# Substitutions in a minibinder against the ribonuclease P protein

The target is the ribonuclease P protein component from Coxiellaceae: MSSGFSKNYRIRTTTEFQNVYSGHQFFSGHYYLFYYQNNNFGYPRLGVVAGKKSLKKATTRSCVRRIVKENFRILKYCLPPLDIVFIAKAQSKKASKKVLHACVSQLFRRLITCKIRKTYAEI

The starting design is a 74-residue minibinder: MEELHEALARIIERLAEDGSPAARRELIAMLAAVSVAEQNEDDEDEERGEMLSELTVMLLEALLGKNYESGYQQ

Backbone model:
């Protein structure tokens, strides 16, 4: 079974992003802001935003996006069926790759184990 | 490009001051549209990318407050 990141796992449209944001469920971590919302697909989906104002170097933006995608790909079979949007904060440019991986992994694992699961069951 | 940016910035400021549920829904719609554009951004268009990123920051500040960068939500 491929562990790749197919288009089915990507949030792509304005309506899809709007649905996530309008649920007002978010967590503001030190390096990333992330929103999440229950979906009806039975599997998790991901969007990643890393803006040029906050992260001026293209290599930095690629790195912070890649770290999120890699952790998602590893954990996707354990994640609940949520649409998840990560937004990289300016502070992420100062963190090592190791620190960013730990941060991102912790955030995803919160979704797996915390009370948030009760919320999406109410749809 | 700069005229569009300035117009959008003024709209965001006005909606933030309004604070009504309708204004917040509009801010969310704008954030969603900008997010799609930023996710698809070509790194070669530096001016457009910087404009979109500035709008994202303004929109998040309008929705979450200036301190969204510094804390955890519980």
């Amino acid at each position: 079974m491929s562990s790749g990141f197919s288009k089915n796992y990507r949030i792509r449209t304005t309506t899809e992003f709007q649905n996530v944001y309008s649920g007002h469920q978010f967590f503001s971590g030190h390096y990333y802001l992330f929103y999440y919302q229950n979906n009806n697909f039975g599997y998790p989906r991901l969007g990643v935003v890393a803006g040029k104002k906050s992260l001026k170097k293209a290599t930095t933006r690629s790195c912070v996006r890649r770290i999120v995608k890699e952790n998602f790909r590893i954990l996707k079979y354990c994640l609940p069926p949520l649409d998840i949007v990560f937004i990289a904060k300016a502070q992420s440019k100062k963190a090592s790759k190791k620190v960013l991986h730990a941060c991102v992994s912790q955030l995803f694992r919160r979704l797996i184990t915390c009370k948030i699961r009760k919320t999406y069951a109410e749809i | 490009m700069e005229e569009l940016h300035e117009a959008l910035a003024r709209i965001i400021e006005r909606l933030a001051e309004d604070g009504s549920p309708a204004a917040r829904r509009e801010l969310i719609a704008m954030l969603a549209a900008v997010s799609v554009a930023e996710q698809n951004e070509d790194d070669e268009d530096e001016e457009r990318g910087e404009m979109l990123s500035e709008l994202t920051v303004m929109l998040l500040e309008a929705l979450l407050g200036k301190n969204y960068e510094s804390g955890y939500q519980q």

The site spans helix, strand and loop surfaces. Binder helix 2 lies against target T14, F17, Q18 and Y21. Helix 3 meets the target's basic loop at K52 and K53 and its hydrophobic strand residues F26, L33 and I87, while the binder's tail reaches target F27, S28 and K89.

All structures and binding changes come from a computational model, not from measurement. Each variant is compared with the baseline, the best design so far.

## 1. Q73S

Binder Q73, in the tail, grazes target F26 and F27. Against the baseline, Q73S is predicted to leave binding about the same. Serine brushes target F27 and S28, so the contact remains marginal. The starting design stays the baseline.

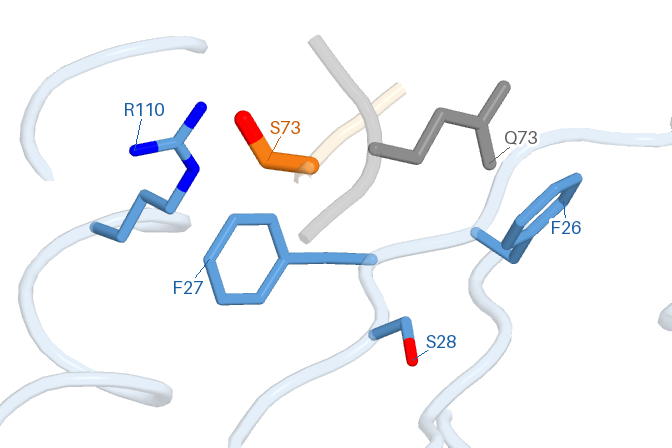
Q73S beside target F26, F27, S28 and R110, with the old side chain gray, the new one orange and target residues blue. In every panel, a dashed line is a polar contact in that particular model; the text follows the consensus of the predictions, so the two can differ.

## 2. A29K

Binder A29, in helix 2, lightly touches target T14 and Q18. With lysine here, predicted binding stays put. The longer side chain makes the same faint contacts, suggesting a peripheral position, and is not kept.

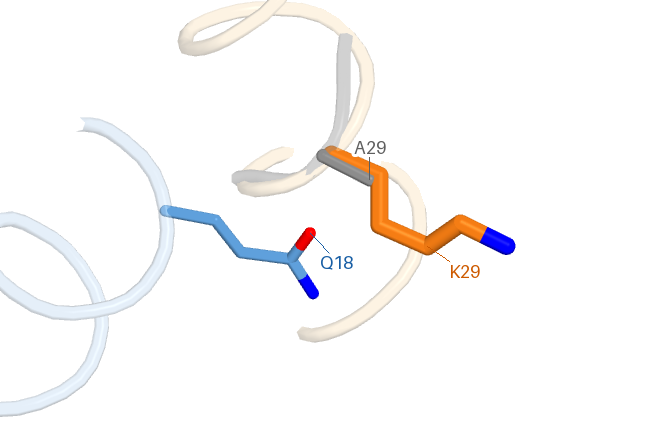
A29K beside target Q18.

## 3. L31V and V57Q

Binder L31, in helix 2, rests on target Y21, and V57, in helix 3, skims target S54. The predicted outcome is no appreciable change in affinity. V31 still meets Y21, while Q57 has no stable partner. A smaller hydrophobic residue appears sufficient at position 31, but the baseline stands.

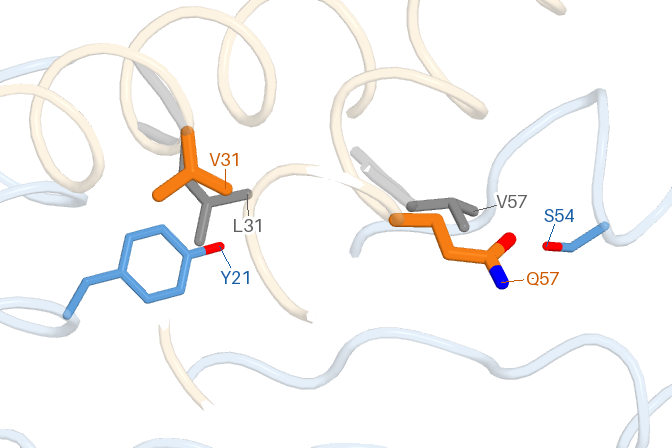
L31V and V57Q with target Y21 and S54.

## 4. G49D and L60E

In binder helix 3, G49 grazes target K52 and L60 covers target L33 and I87. The computed comparison gives a large advantage to the baseline. D49 forms a salt bridge with K52, but E60 loses I87. Placing a charge on a hydrophobic patch is the likely cost, although the two substitutions are not separated.

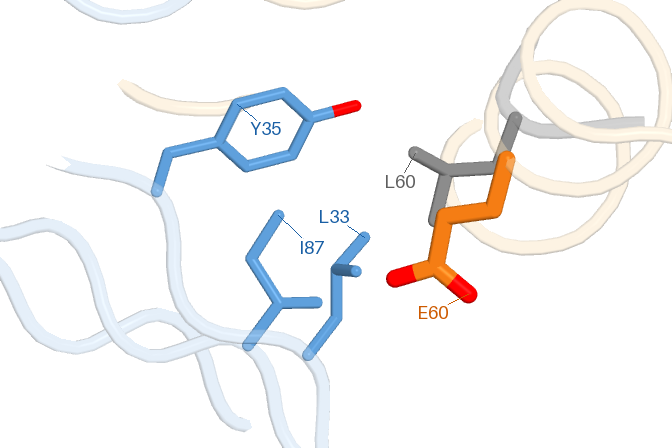
L60E with target L33, Y35 and I87.

## 5. S35W

Binder S35, in helix 2, sits against target F17 and Y21 and hydrogen-bonds to Y21. S35W amounts to a large downgrade in predicted binding and is dropped. The binder can no longer be placed reliably, probably because tryptophan is too bulky for the space that serine occupies.

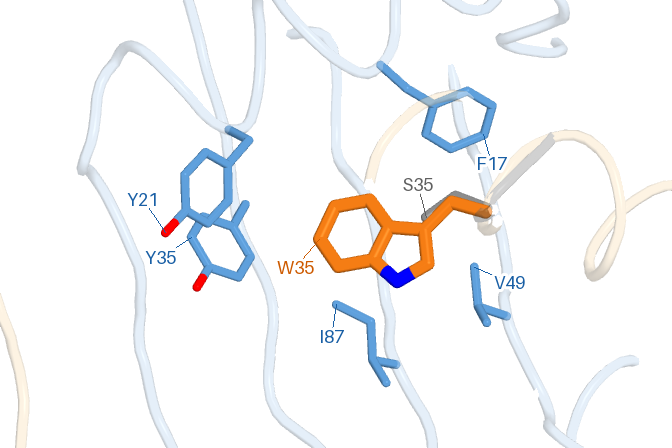
S35W with target F17, Y21, Y35, V49 and I87.

## 6. E38Q and Q39W

In binder helix 2, E38 contacts target V49, while Q39 touches target F17 and hydrogen-bonds to the backbone of I11 and V48. The pair is predicted to make a better binder and becomes the baseline.

Q38 keeps V49 and adds a hydrogen bond to the backbone of target A50. W39 keeps the I11 bond and nestles among target F5, R10, F17, L46, G47, V48, R65 and K69. Its indole ring plausibly fills a pocket that glutamine leaves partly empty, though either substitution may contribute.

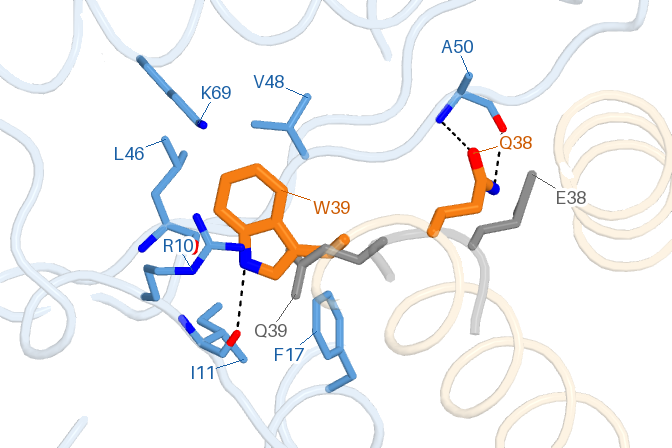
Q39W and E38Q with target R10, I11, F17, L46, V48, A50 and K69.

## 7. E54S and G71R

Binder E54, in helix 3, forms a salt bridge with target K53, and G71, in the tail, brushes target S28. Predicted binding goes up, and both substitutions are carried forward. The salt bridge disappears, but the R71 backbone hydrogen-bonds to target S28 and K89, and binder Y72 settles onto target G29 and H30. A better-seated tail may explain the pair's gain.

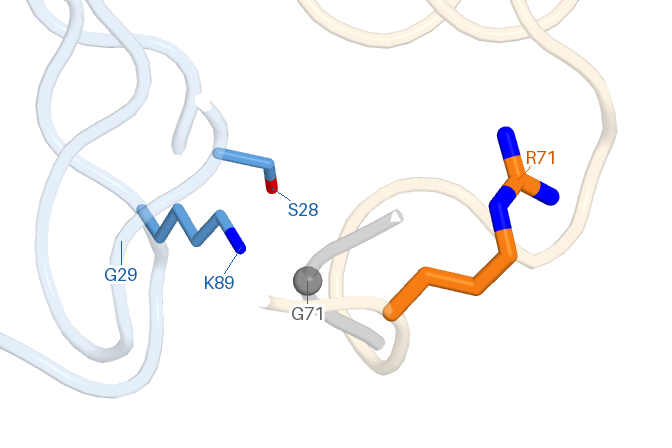
G71R with target S28, G29 and K89.

## 8. E50K and L60I

Binder E50, in helix 3, loosely contacts target K53, L55, K56 and R61, while L60 lies on target L33 and I87. The predicted advantage goes to the baseline. K50 lies against K56, and I60 keeps both partners. Charge repulsion or the different shape of isoleucine could be responsible.

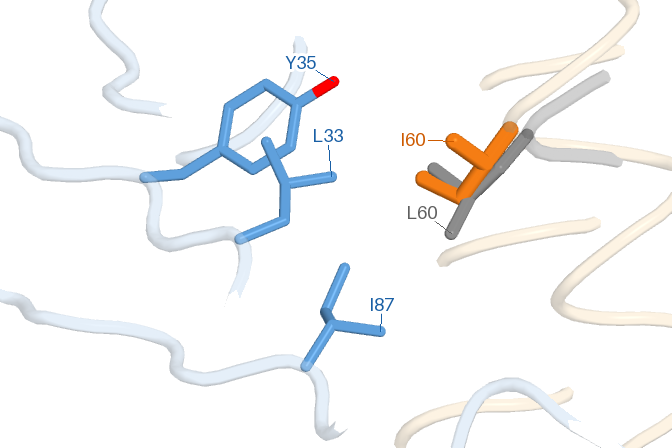
L60I with target L33, Y35 and I87.

## 9. S35R and E44K

Binder S35 adjoins target F17 and Y21, and loop residue E44 just reaches target A58. The pair is modelled as a severe downgrade to binding and is discarded. No dependable bound arrangement emerges. E44K may contribute, but the resemblance to S35W suggests crowding at position 35.

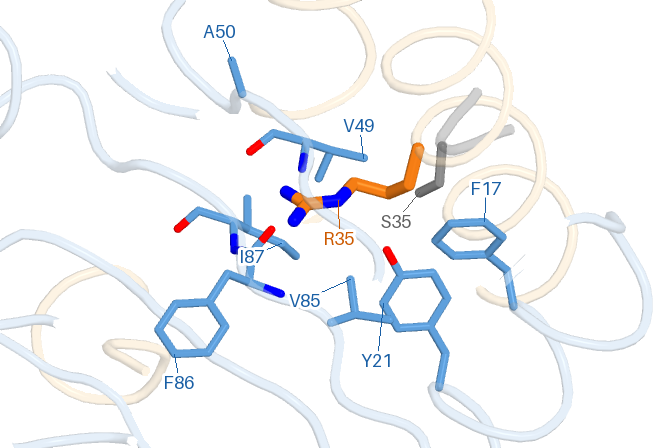
S35R, laid onto the earlier design's pose, with target residues including F17, Y21, V49 and I87.

## 10. Q73S

In the current baseline, binder Q73 rests on target F27 and shares a backbone-to-backbone hydrogen bond with target S28. Q73S is predicted to leave affinity essentially unchanged and is not adopted. Serine preserves both contacts and adds a hydrogen bond to the S28 backbone, so glutamine's length seems unnecessary.

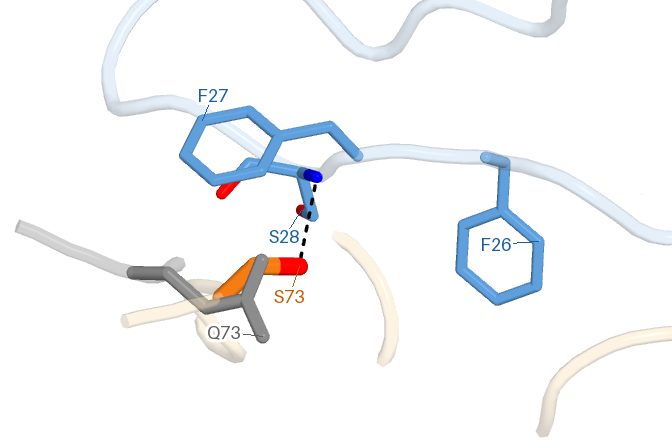
Q73S with target F26, F27 and S28.

## 11. Y68K and Q73N

Binder Y68, in the tail, skims target S28, G51 and K89, while Q73 holds target F27 and S28. Computed binding goes down, and the baseline stays. Neither new residue keeps a steady contact, and binder E69 loses hydrogen bonds to target K89 and A90. Together the substitutions appear to loosen the tail.

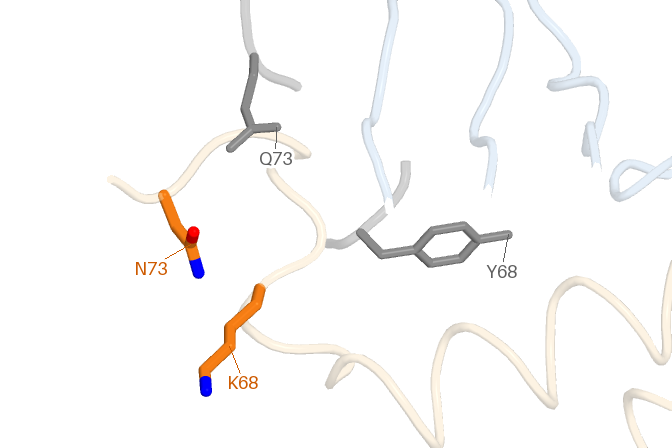
Q73N and Y68K, with the old binder laid onto the new pose and no target residue close enough to draw.

## 12. V36A

Binder V36, in helix 2, contacts target T13, T14 and F17. The predicted outcome is a gain of affinity, and V36A joins the baseline. Alanine retains only F17, but binder A32 gains target Y21 and binder D43 presses against target K52, while some other contacts lapse. The smaller side chain may let the helix seat more comfortably.

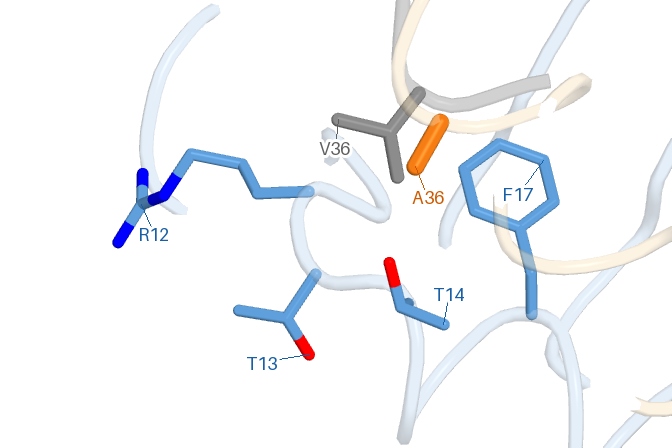
V36A with target R12, T13, T14 and F17.

## 13. A32Y and Y72H

Binder A32, in helix 2, fits among target T14, F17, Q18 and Y21, and Y72 lies on target G29 and H30. The baseline has the advantage in predicted binding. H72 keeps its partners, whereas Y32 loses T14 and F17 and the binder shifts. Tyrosine's bulk may displace helix 2, though its effect is not isolated.

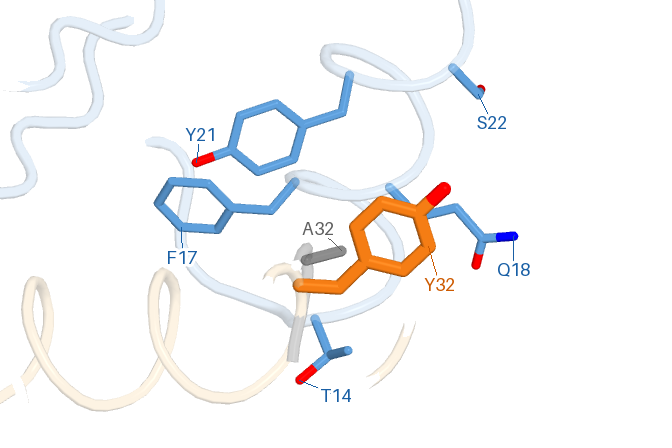
A32Y with target T14, F17, Q18, Y21 and S22.

## 14. L31S and Q73Y

Binder L31 leans on target Y21, and Q73 engages target F27 and S28. The pair represents a large predicted downgrade and is dropped. S31 still touches Y21 but offers less nonpolar surface than leucine or valine. Y73 keeps the backbone pairing with S28 while losing F27 and the side-chain hydrogen bond. Either change could account for the decline.

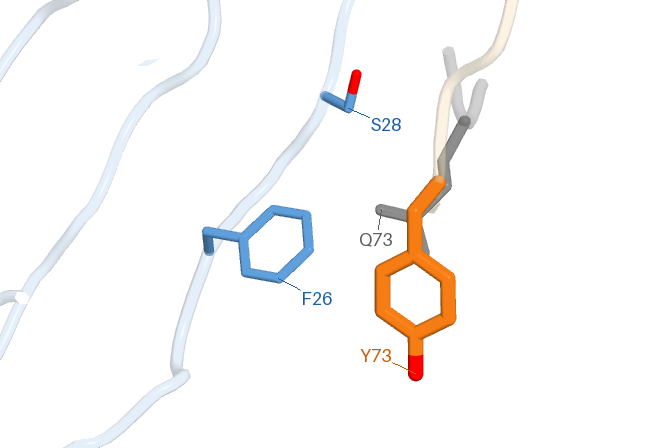
Q73Y with target F26 and S28, the old binder laid onto the new pose.

## 15. Q73S

Binder Q73 contacts target F27 and bonds to target S28 through both backbone and side chain. With A36 now present, Q73S is again predicted to give an equivalent binder. Serine reproduces these contacts, and binder Y72 gains a hydrogen bond to target Q91 without evident benefit. The baseline is retained.

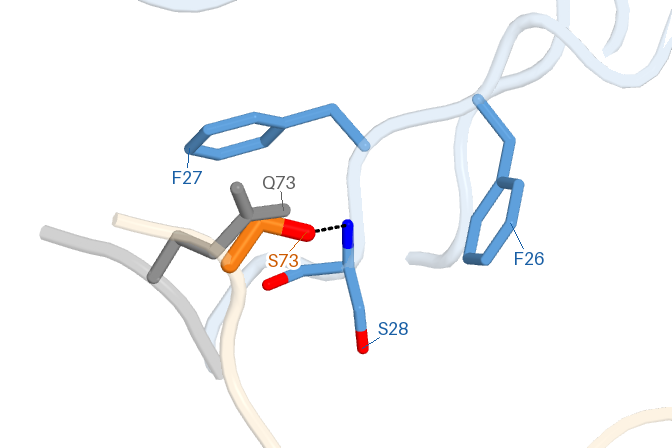
Q73S beside target F26, F27 and S28.

## 16. E69Q and Q73S

Binder E69, in the tail, hydrogen-bonds to target K89, A90 and Q91, and Q73 meets target F27 and S28. The computed comparison is a tie, so the baseline stands. Q69 keeps the K89 and A90 bonds, and S73 keeps both partners. The negative charge at position 69 appears dispensable.

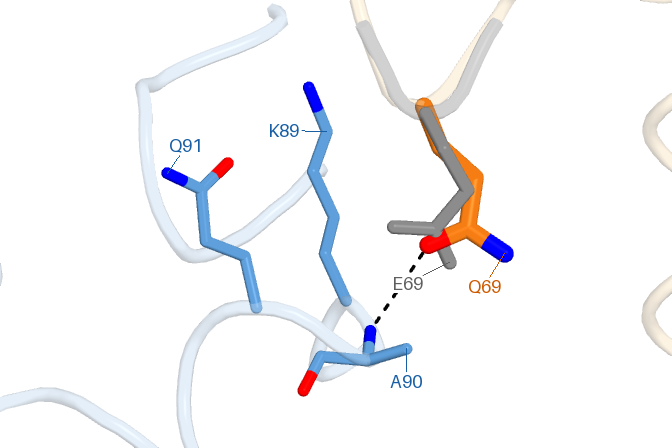
E69Q with target K89, A90 and Q91.

## 17. L60Q and L64V

In binder helix 3, L60 covers target L33 and I87, and L64 covers target F26 and L33. The pair is a steep downgrade in expected binding and is not kept. Q60 reaches the same residues with a polar amide, and the shorter V64 loses L33. Both changes plausibly weaken the hydrophobic contact.

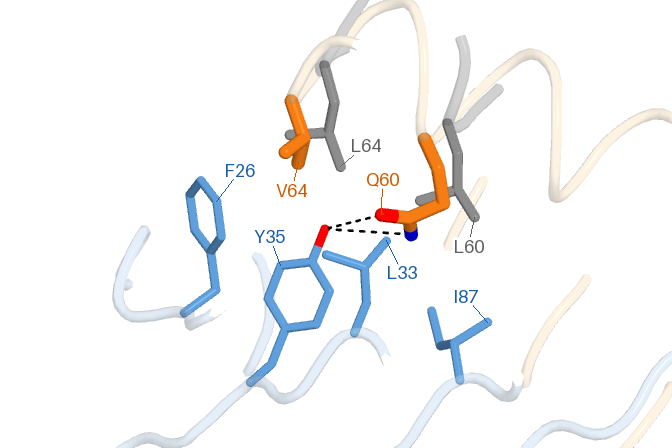
L60Q and L64V with target F26, L33, Y35 and I87.

## 18. D42P and L60M

Binder loop residue D42 has no lasting target contact, while L60 sits on target L33 and I87. The pair is predicted to leave binding much as it was, and the baseline remains. P42 grazes target R65, and M60 keeps I87 alone. Methionine's flexible, nonpolar chain seems an adequate stand-in for leucine.

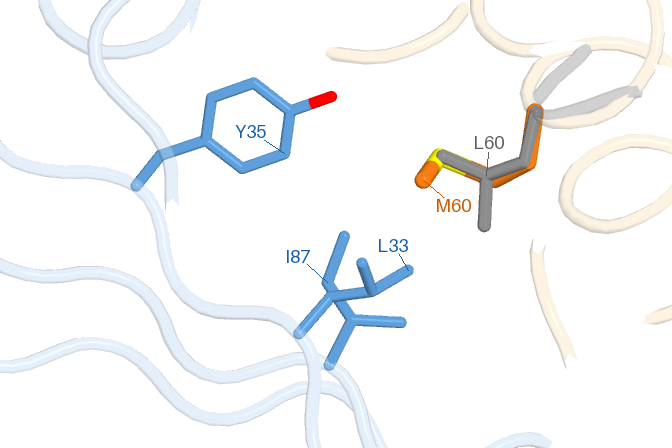
L60M with target L33, Y35 and I87.

## Final design

The best design overall is variant 12: MEELHEALARIIERLAEDGSPAARRELIAMLAAVSAAQWNEDDEDEERGEMLSSLTVMLLEALLGKNYESRYQQ

It carries V36A, E38Q, Q39W, E54S and G71R. Its interface is modelled with confidence, and it is predicted to bind far better than the starting design.

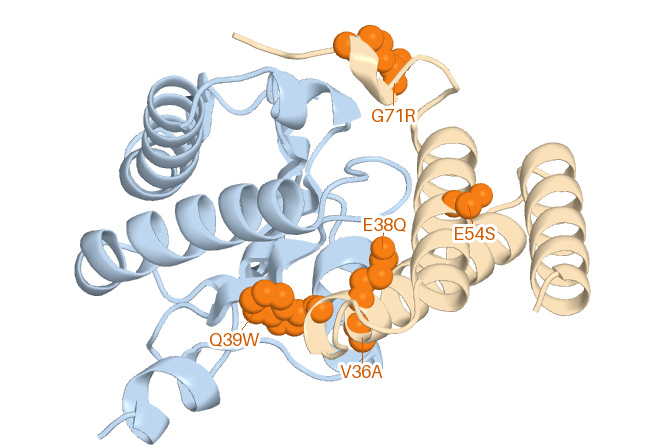
The final complex, with the target pale blue, the binder pale orange and side chains that differ from the start as orange spheres.

## What the target wants from a binder

Along binder helix 2, the predictions favor small residues at positions 32, 35 and 36, facing the target helix that carries F17 and Y21. Alanine, serine and alanine suit these positions, while every variant with a bulky residue at 32 or 35 fares worse. Position 31 accepts leucine or valine. There is room for bulk at position 39, where tryptophan, introduced together with Q38, fits among target R10, F17, V48 and K69.

On helix 3, the predictions favor leucines at 60 and 64 over target F26, L33 and I87, with methionine tolerated at 60. Polar or charged residues at 60 are best avoided, although that evidence comes from paired substitutions. Binder D43, D45 and S53 engage target K52 in the model but are never varied, and added positive charge nearby may be unfavorable.

In the tail, the favored designs hold target S28 and K89 largely through backbone hydrogen bonds from positions 69, 71 and 73, with R71 arriving alongside E54S. Position 69 accepts glutamate or glutamine, and position 73 accepts glutamine or serine. Substitutions that detach this tail accompany weaker predicted binding.